Mutating a minibinder against the ATP synthase delta subunit

A tryptophan, the only one in the target's sequence, lies at one end of a helical surface where aromatic rings and small alanines are bordered by charged side chains. That surface belongs to the delta subunit of ATP synthase from Pseudomonadota, or possibly one domain of it, and it is the site addressed here by a 76-residue minibinder. Every structure and binding change described below is a computational prediction, and none is an experimental observation.

Target sequence: MQEKLTIARPYALAAFSFAEEAGDVSAWSAMLDALASAVANPDLMLLISHPRISHSQLLELLREILGIHLNDQRTNFIGALLDAERLVLAPEILVLFERSRAAAEGAADVRVETAFEISAAEQDRIGSAVSTRIGKACEVTTAVTPDLLGGAVIKVGDSVIDISLRGRLRALEKQLL

Starting binder sequence: MRFFFKAEDLRDLSPEEFIIFFGVLFAILRGNGVSDSEFRAVRDRSRAVLKELDGDDDEELFEEFEEAFEEAFERR

Folding the sequences together gives this model.
């Protein structure tokens, strides 16, 4: 298991380096997710290991299965995996690719503690406001903390913003604008 | 099209992983209108990173890298 990730590592880094430079990381992520799902299929795995099926034939089958997820560059990547007999590692490559993507995107964890539950719409508004202030995408989680005295505590990493959502947020916005 | 990477992004790779990384990168670039100078720039950058990680002591590794590059360049 750990050995599979070690073997997969250079393949994932090459894919991510290219995808980042080409500006289509999302397309590569979608392709790798589809490829990992396909490789999980035991019927496909039997075909991959079959001595009478050429890499050219298998690559054409994968083009049919993956469809719009492939262009010339992503097809060349899969061809490289086939030539190295590493296609079975597609799930591990996906894990490592997504790890690199998460690090590059720098999404901040935002925790919102309120005295009462907040709606999904309010959660989205808080996430958008924080994202705008820090210049990063945010992953928002919520928790109800009844010990709060009618306000909200917003935690962004180690930073804490302690305001009520109604009165204090409006007052703070006026002072900052 | 210009492809660029930093040595710090690859610092944890073993020399063997390095060869695989560049082999895969060259395979991705094959047939995509990449100029001779762009291929050579990638080679030169890769060689510089390999020297940072391993120094000059592994002549066989550098030769393997050069052979992989020349193969990819000719198949381009």
């Amino acid at each position: 298991m750990q050995e599979k990730l070690t073997i997969a590592r250079p393949y994932a880094l090459a894919a991510f380096s290219f995808a980042e430079e080409a500006g289509d990381v999302s397309a590569w992520s979608a392709m790798l997710d589809a490829l990992a799902s396909a490789v999980a299929n035991p019927d496909l795995m039997l075909l991959i290991s079959h001595p009478r099926i050429s890499h050219s034939q298998l690559l054409e089958l994968l083009r049919e299965i993956l469809g719009i997820h492939l262009n010339d560059q992503r097809t060349n990547f899969i061809g490289a995996l086939l030539d190295a007999e590493r296609l079975v590692l597609a799930p591990e490559i996906l894990v490592l690719f997504e790890r690199s993507r998460a690090a590059a995107e720098g999404a901040a964890d935002v925790r919102v503690e309120t005295a009462f539950e907040i709606s999904a719409a309010e959660q989205d508004r808080i996430g958008s406001a924080v994202s705008t202030r820090i210049g990063k995408a945010c992953e928002v989680t919520t928790a109800v903390t009844p010990d709060l005295l009618g306000g909200a505590v917003i935690k962004v990493g180690d930073s804490v913003i302690d305001i009520s959502l109604r009165g204090r947020l409006r007052a703070l916005e006026k002072q900052l604008l | 099209m210009r492809f660029f990477f930093k040595a710090e992004d690859l610092r944890d790779l073993s020399p063997e992983e390095f060869i695989i990384f560049f082999g895969v990168l060259f395979a991705i670039l094959r047939g995509n209108g990449v100029s001779d100078s762009e291929f050579r720039a990638v080679r030169d950058r890769s060689r510089a990173v390999l020297k940072e990680l391993d120094g000059d002591d592994d002549e066989e590794l550098f030769e393997e890298f050069e052979e992989a590059f020349e193969e990819a360049f000719e198949r381009r």

The starting binder lays its second helix along the site. Binder E17 and I20 sit against target P10, binder F21 covers target L13, A14 and S17, and binder V24 meets target Y11, A14 and F77. Farther along, binder I28 reaches the tryptophan, target W28, together with F18, Q73 and F77. Each step mutates the best design so far, called the reference, and is compared with it.

Step 1 is I28V/N32Q, and in this variant the predicted interaction with the target is weakened. In the reference, binder I28 fills the aromatic corner around target W28, while binder N32, in the following loop, hydrogen bonds to target Q73. Valine removes a carbon from one side chain and glutamine adds one to the other. The variant cannot be placed confidently on the target, so its contacts are unknown and neither mutation can be singled out.

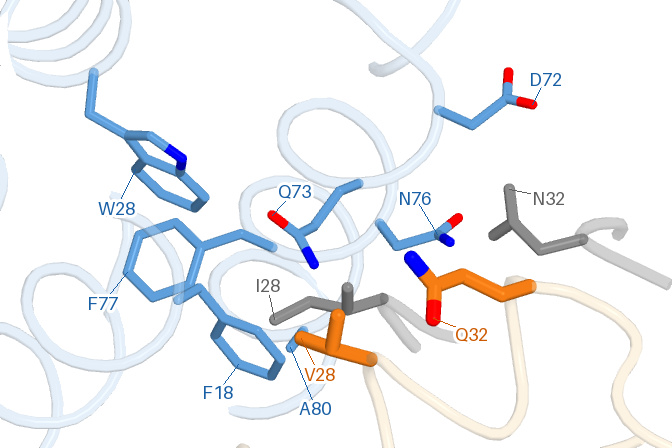
The I28V/N32Q mutations near target F18, W28, Q73 and F77, with old side chains in gray, new ones in orange and target residues in blue. Dashes in these pictures mark polar contacts in a single prediction; only those that persist from model to model count as bonds in the text.

In step 2, once L25D/L29E/R30K is made, the binder is predicted to grip far more loosely than the reference. Binder L25 grazes target A14 and F18, L29 rests on F18, and R30 has a backbone hydrogen bond with target N76. No reliable pose emerges. Two carboxylates beside a phenyl ring are a plausible cause, since they would give up water with little in return, but the three mutations are not separated.

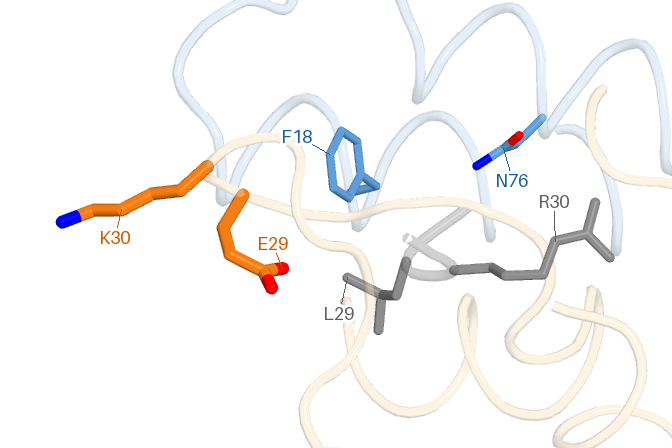
R30K and L29E beside target F18 and N76, with the variant laid onto the earlier design's pose.

When you put E17I into the binder in step 3, predicted affinity falls sharply. The original glutamate, on the second helix, lies against target P10 and near the positive R9. Isoleucine has no charge and branches close to the backbone, so either electrostatics or shape could be responsible. With no trustworthy pose, the mechanism remains an inference, but this single mutation shows that the position is sensitive.

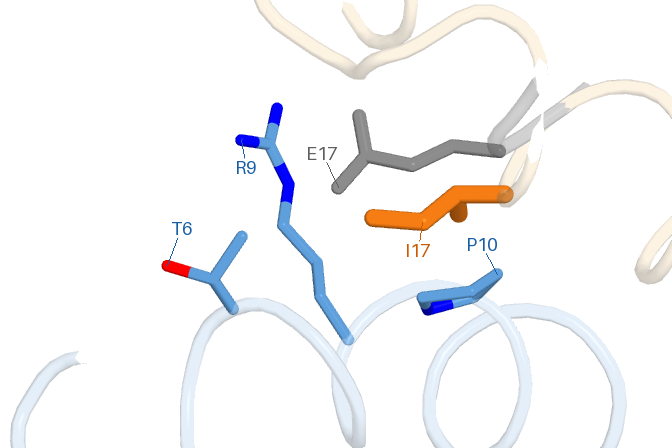
E17I near target T6, R9 and P10, with the variant laid onto the earlier design's pose.

Given D12E/I28V/R30Y in step 4, the variant is expected to fall short of the reference. Binder D12, in a loop, has a backbone hydrogen bond with target R9, and both I28 and R30 have one with target N76. Again the model finds no convincing placement. I28V is shared with step 1, but it has different partners each time, so its own effect is still unknown.

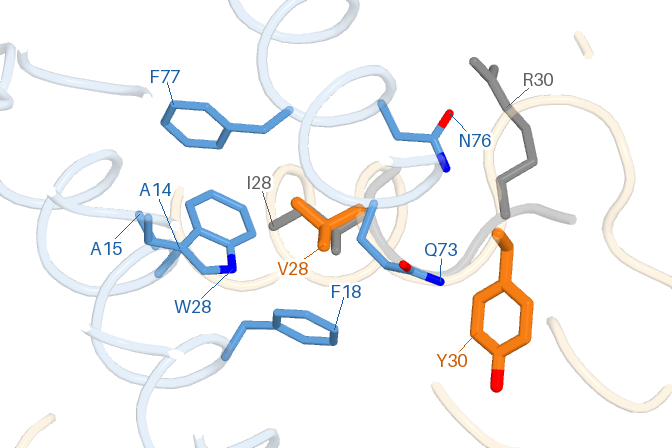
I28V and R30Y with target F18, W28, N76, F77 and their neighbors.

Step 5 is F21Y, and here the modelled interaction is strengthened. The tyrosine ring keeps the phenylalanine's contacts with target L13, A14 and S17, and the residue now also hydrogen bonds to S17. The likely lesson is that a ring lying beside a serine can profit from a hydroxyl, which adds a polar partner at no cost in packing. This variant becomes the reference.

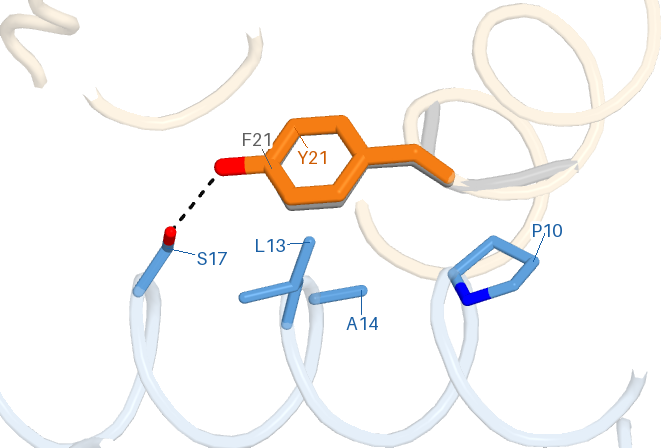
F21Y against target P10, L13, A14 and S17, with the old binder laid onto the new pose.

Once F4Y/L25F is made in step 6, the binder should, by prediction, grip about as tightly as the reference. Position 4, in the binder's opening loop, only brushes target E21 with either ring. At position 25, leucine touches target A14 and F18, whereas phenylalanine touches S17 and F18. The larger side chain seems to trade one contact for another, and neither mutation is kept.

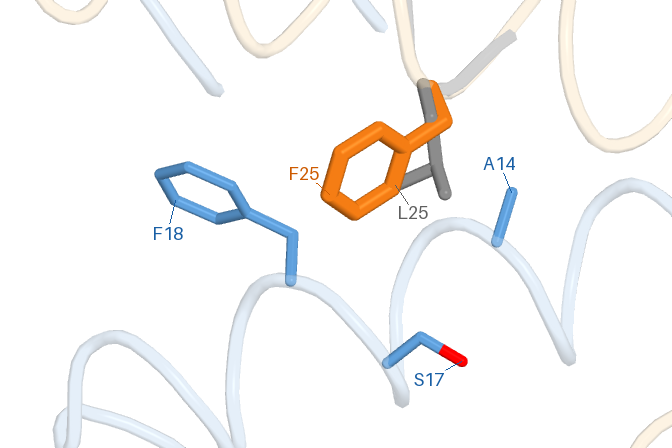
L25F beside target A14, S17 and F18.

When you put in E8N/A27V at step 7, computed affinity holds. Binder position 8, on the first helix, has no lasting contact with the target before or after. V27 retains the alanine's backbone hydrogen bond with target N76 and adds packing against N76 and A80. There is evidently room for a larger side chain here, though this pair brings no clear gain and is set aside.

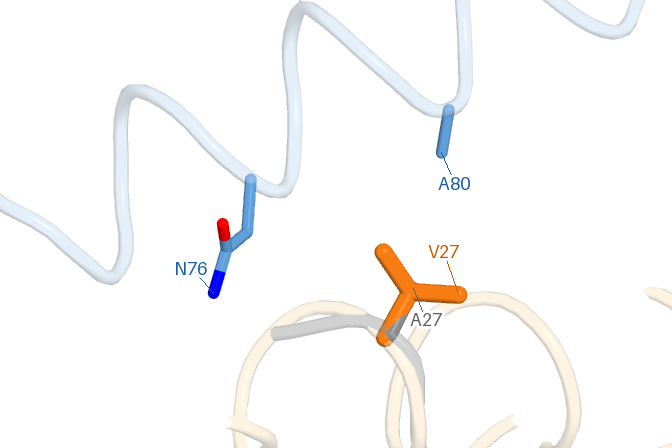
A27V next to target N76 and A80.

Given R11I/D12E in step 8, the variant is expected to equal the reference. Binder R11 has only a glancing contact with target D158, which isoleucine loses. E12 keeps the backbone hydrogen bond with target R9 and adds a salt bridge to it. Exposed ion pairs often contribute little because water competes for both charges, which may apply here. The reference stands.

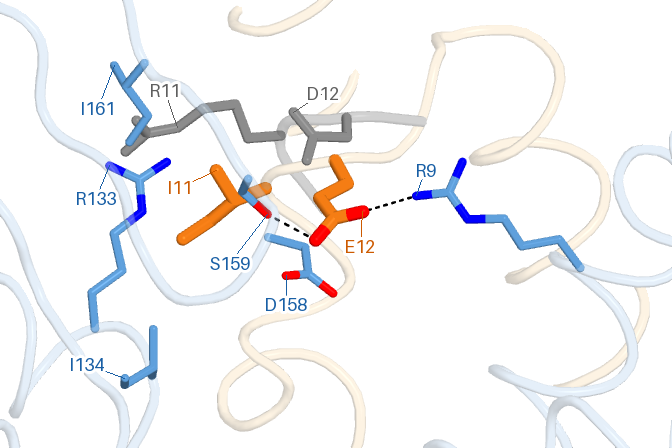
D12E and R11I with target R9, D158 and nearby residues, the old binder laid onto the new pose.

In the N32D variant of step 9, the predicted interaction is preserved. The asparagine lies against target Q73, while the aspartate sits near the like charge of target D72, and the backbone hydrogen bond between binder R30 and target N76 disappears. Both changes look unfavorable, yet they cost nothing evident, suggesting that this loop carries little of the binding. The mutation is not adopted at this step.

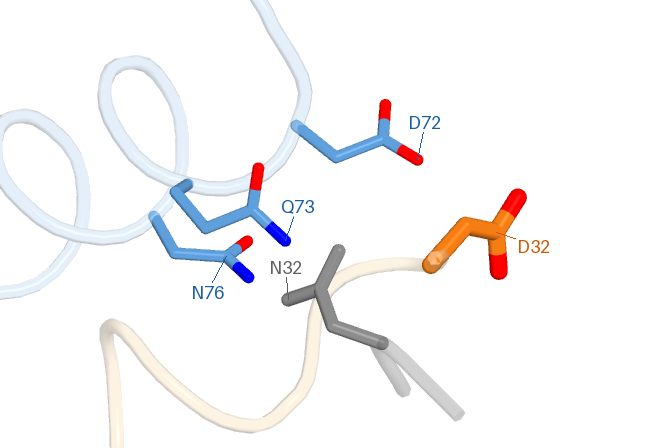
N32D near target D72, Q73 and N76.

With F4E/Y21W made in step 10, the modelled grip is about as tight as that of the reference. Binder W21 covers target L13, A14 and S17 and still hydrogen bonds to S17, so it appears able to do the tyrosine's job. E4 gains a backbone hydrogen bond with target E21. Elsewhere, binder L10 comes to rest on target L13, while binder D9 approaches the like charge of target E20. Tyrosine stays in the reference.

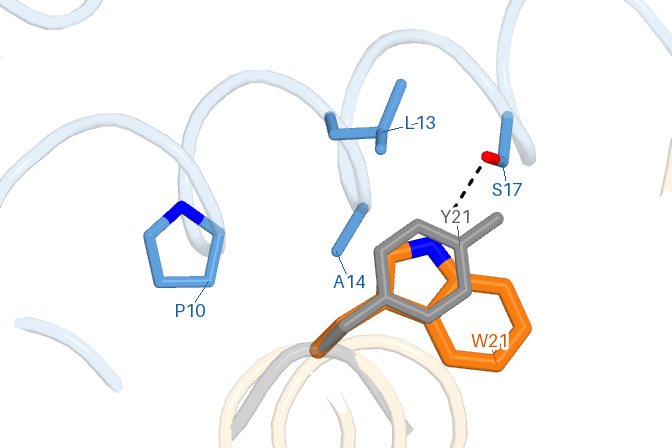
Y21W over target P10, L13, A14 and S17.

When you put L25K into the binder in step 11, predicted affinity is essentially unchanged. Lysine keeps the leucine's contact with target A14, gives up F18 and hydrogen bonds to target S17. Its long hydrocarbon stem can pack while its charged tip stays near water, which probably suits a position at the edge of the interface. Leucine is retained.

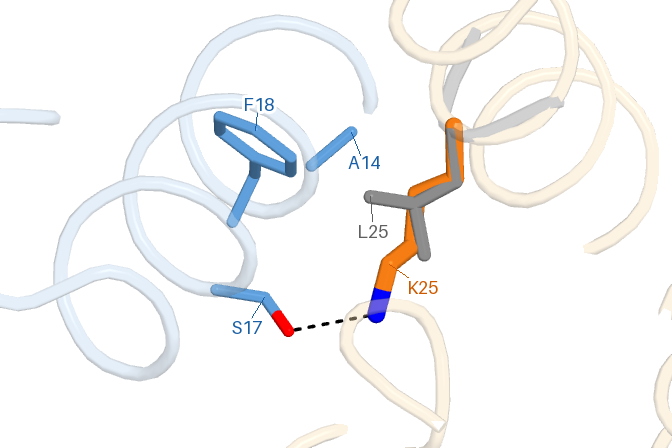
L25K beside target A14, S17 and F18.

Given D9Y/E17L in step 12, the variant is expected to bind less well than the reference. Binder Y9 makes new contacts, lying on target F16 and hydrogen bonding to E20. L17 still touches target P10, but the salt bridge that E17 forms with target R9 in the reference is gone. Binder D12 also loses its hydrogen bond with R9, and L25 leaves target F18, although F3 and Y21 each gain a contact. D9Y may contribute, but read alongside step 3, the result suggests that position 17 needs its negative charge.

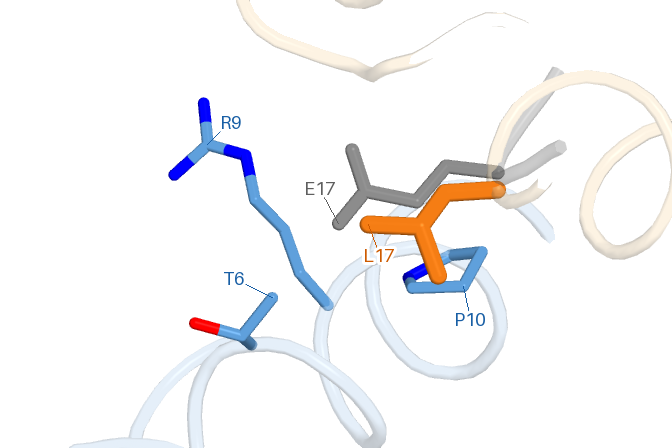
E17L near target T6, R9 and P10.

Step 13 is F3M/A27R/N32D, and the computed interaction is strengthened. Binder R27 keeps the backbone hydrogen bond with target N76, stretches across N76, G79 and A80, and ends in a salt bridge with target D83. M3 exchanges the phenylalanine's packing on target F18 and E21 for a backbone hydrogen bond with E21, and binder F4 takes over on F18. D32 hardly reaches target Q73, and binder R30 again loses its bond with N76. Since N32D alone is neutral, the arginine is an attractive explanation, but it is not separated from F3M. All three mutations enter the reference.

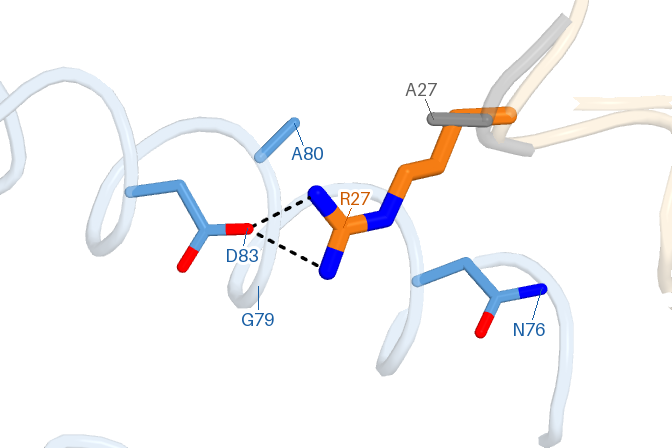
A27R with target N76, G79, A80 and D83.

Once I20E is made in step 14, the predicted grip is far looser. Like the isoleucine, binder E20 packs against target P10 and Y11, and it even adds a hydrogen bond to Y11 and a salt bridge to R86. These contacts do not account for the result. A reasonable inference is that stripping water from a carboxylate in this nonpolar spot costs more than its new partners repay.

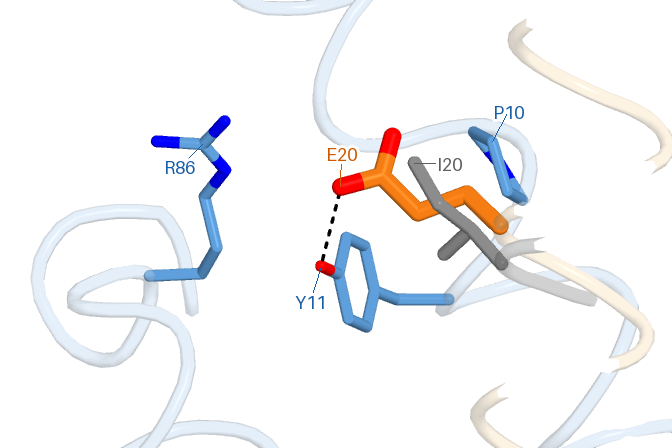
I20E among target P10, Y11 and R86.

When you put in F4G/I20E at step 15, predicted affinity again drops steeply, this time without a dependable pose. Glycine removes the binder ring that lies on target F18 and E21 and makes the loop more flexible. I20E is enough for a large loss by itself, so little can be learned about F4G except that it offers no rescue.

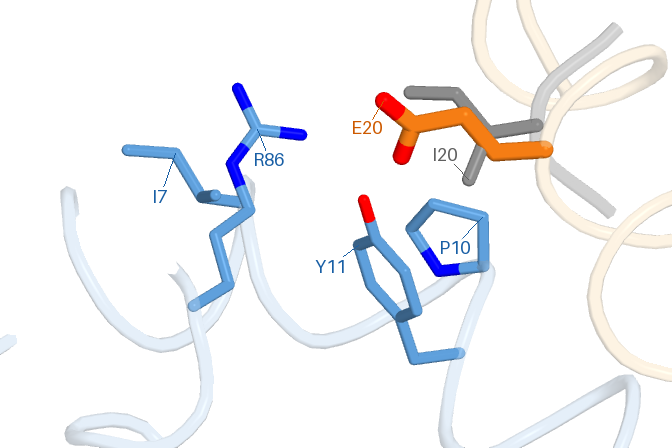
I20E near target I7, P10, Y11 and R86, with the variant laid onto the earlier design's pose.

Given I28V/S46A in step 16, the variant is expected to surpass the reference. Binder V28 touches the same target residues as the isoleucine: F18, W28, Q73 and F77. Position 46, on the third helix, makes no stable target contact, though alanine generally favors a helix more than serine does. Binder R75, on the fourth helix, gains a salt bridge with target D83. The contacts do not reveal which mutation helps. Valine is clearly acceptable in this setting, so the losses in steps 1 and 4 may reflect its partners or the earlier sequence. Both mutations are carried forward.

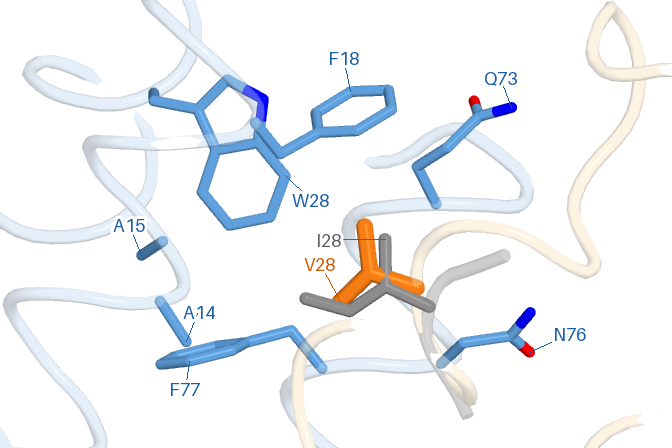
I28V among target F18, W28, Q73, F77 and their neighbors.

In the L25K/L29Y variant of step 17, the modelled interaction is greatly weakened. Binder K25 leaves target F18 for A14 and S17, with a hydrogen bond to S17 and a salt bridge to E21. Y29 stays on F18, and V28 gains a backbone hydrogen bond with target N76. Meanwhile binder F4 loses F18, R2 loses E21, and R75 loses D83. L25K alone is neutral in step 11, so suspicion falls on the bulkier Y29 or on the combination, although the reference has changed since then.

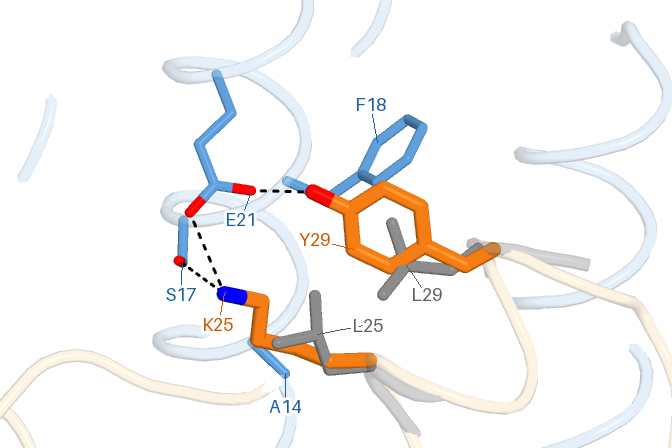
L25K and L29Y near target A14, S17, F18 and E21.

The best design overall is the one from step 16, carrying F3M/F21Y/A27R/I28V/N32D/S46A. It is predicted to bind far better than the starting binder, and its interface is modelled with confidence.

Final binder sequence: MRMFFKAEDLRDLSPEEFIIYFGVLFRVLRGDGVSDSEFRAVRDRARAVLKELDGDDDEELFEEFEEAFEEAFERR

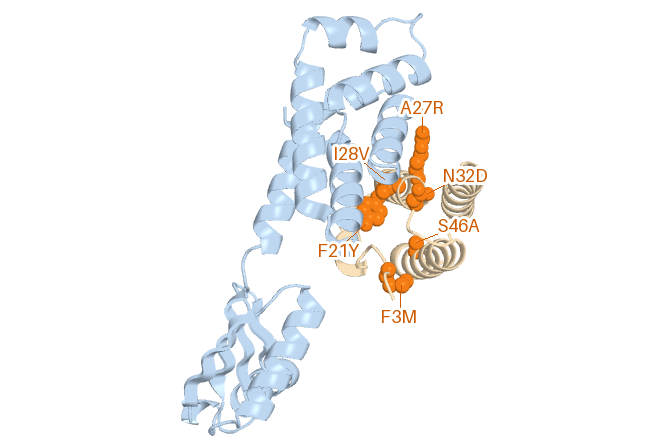
The final complex, with the target in pale blue, the binder in pale orange and side chains that differ from the start as orange spheres.

For this target, the predictions favor a helix with a nonpolar center and complementary charges at its edges. Binder I20, V24 and V28 supply aliphatic side chains for the stretch from target P10 and Y11 to W28 and F77, while F4, L25 and L29 surround target F18. Position 21 does best with an aromatic ring that can also hydrogen bond to target S17, tyrosine having the clearest support. Glutamate at 17 pairs with target R9, and arginine at 27 reaches target D83, though its benefit is seen only alongside other mutations.

The predictions argue against a carboxylate at position 20 and against nonpolar replacements for E17. They also counsel keeping L29, since both variants that change it fare much worse, albeit with other mutations present. Positions 25 and 32 are more forgiving. Throughout, an added hydrogen bond or salt bridge is no guarantee of stronger predicted binding, and it looks most useful when the nonpolar packing is left intact.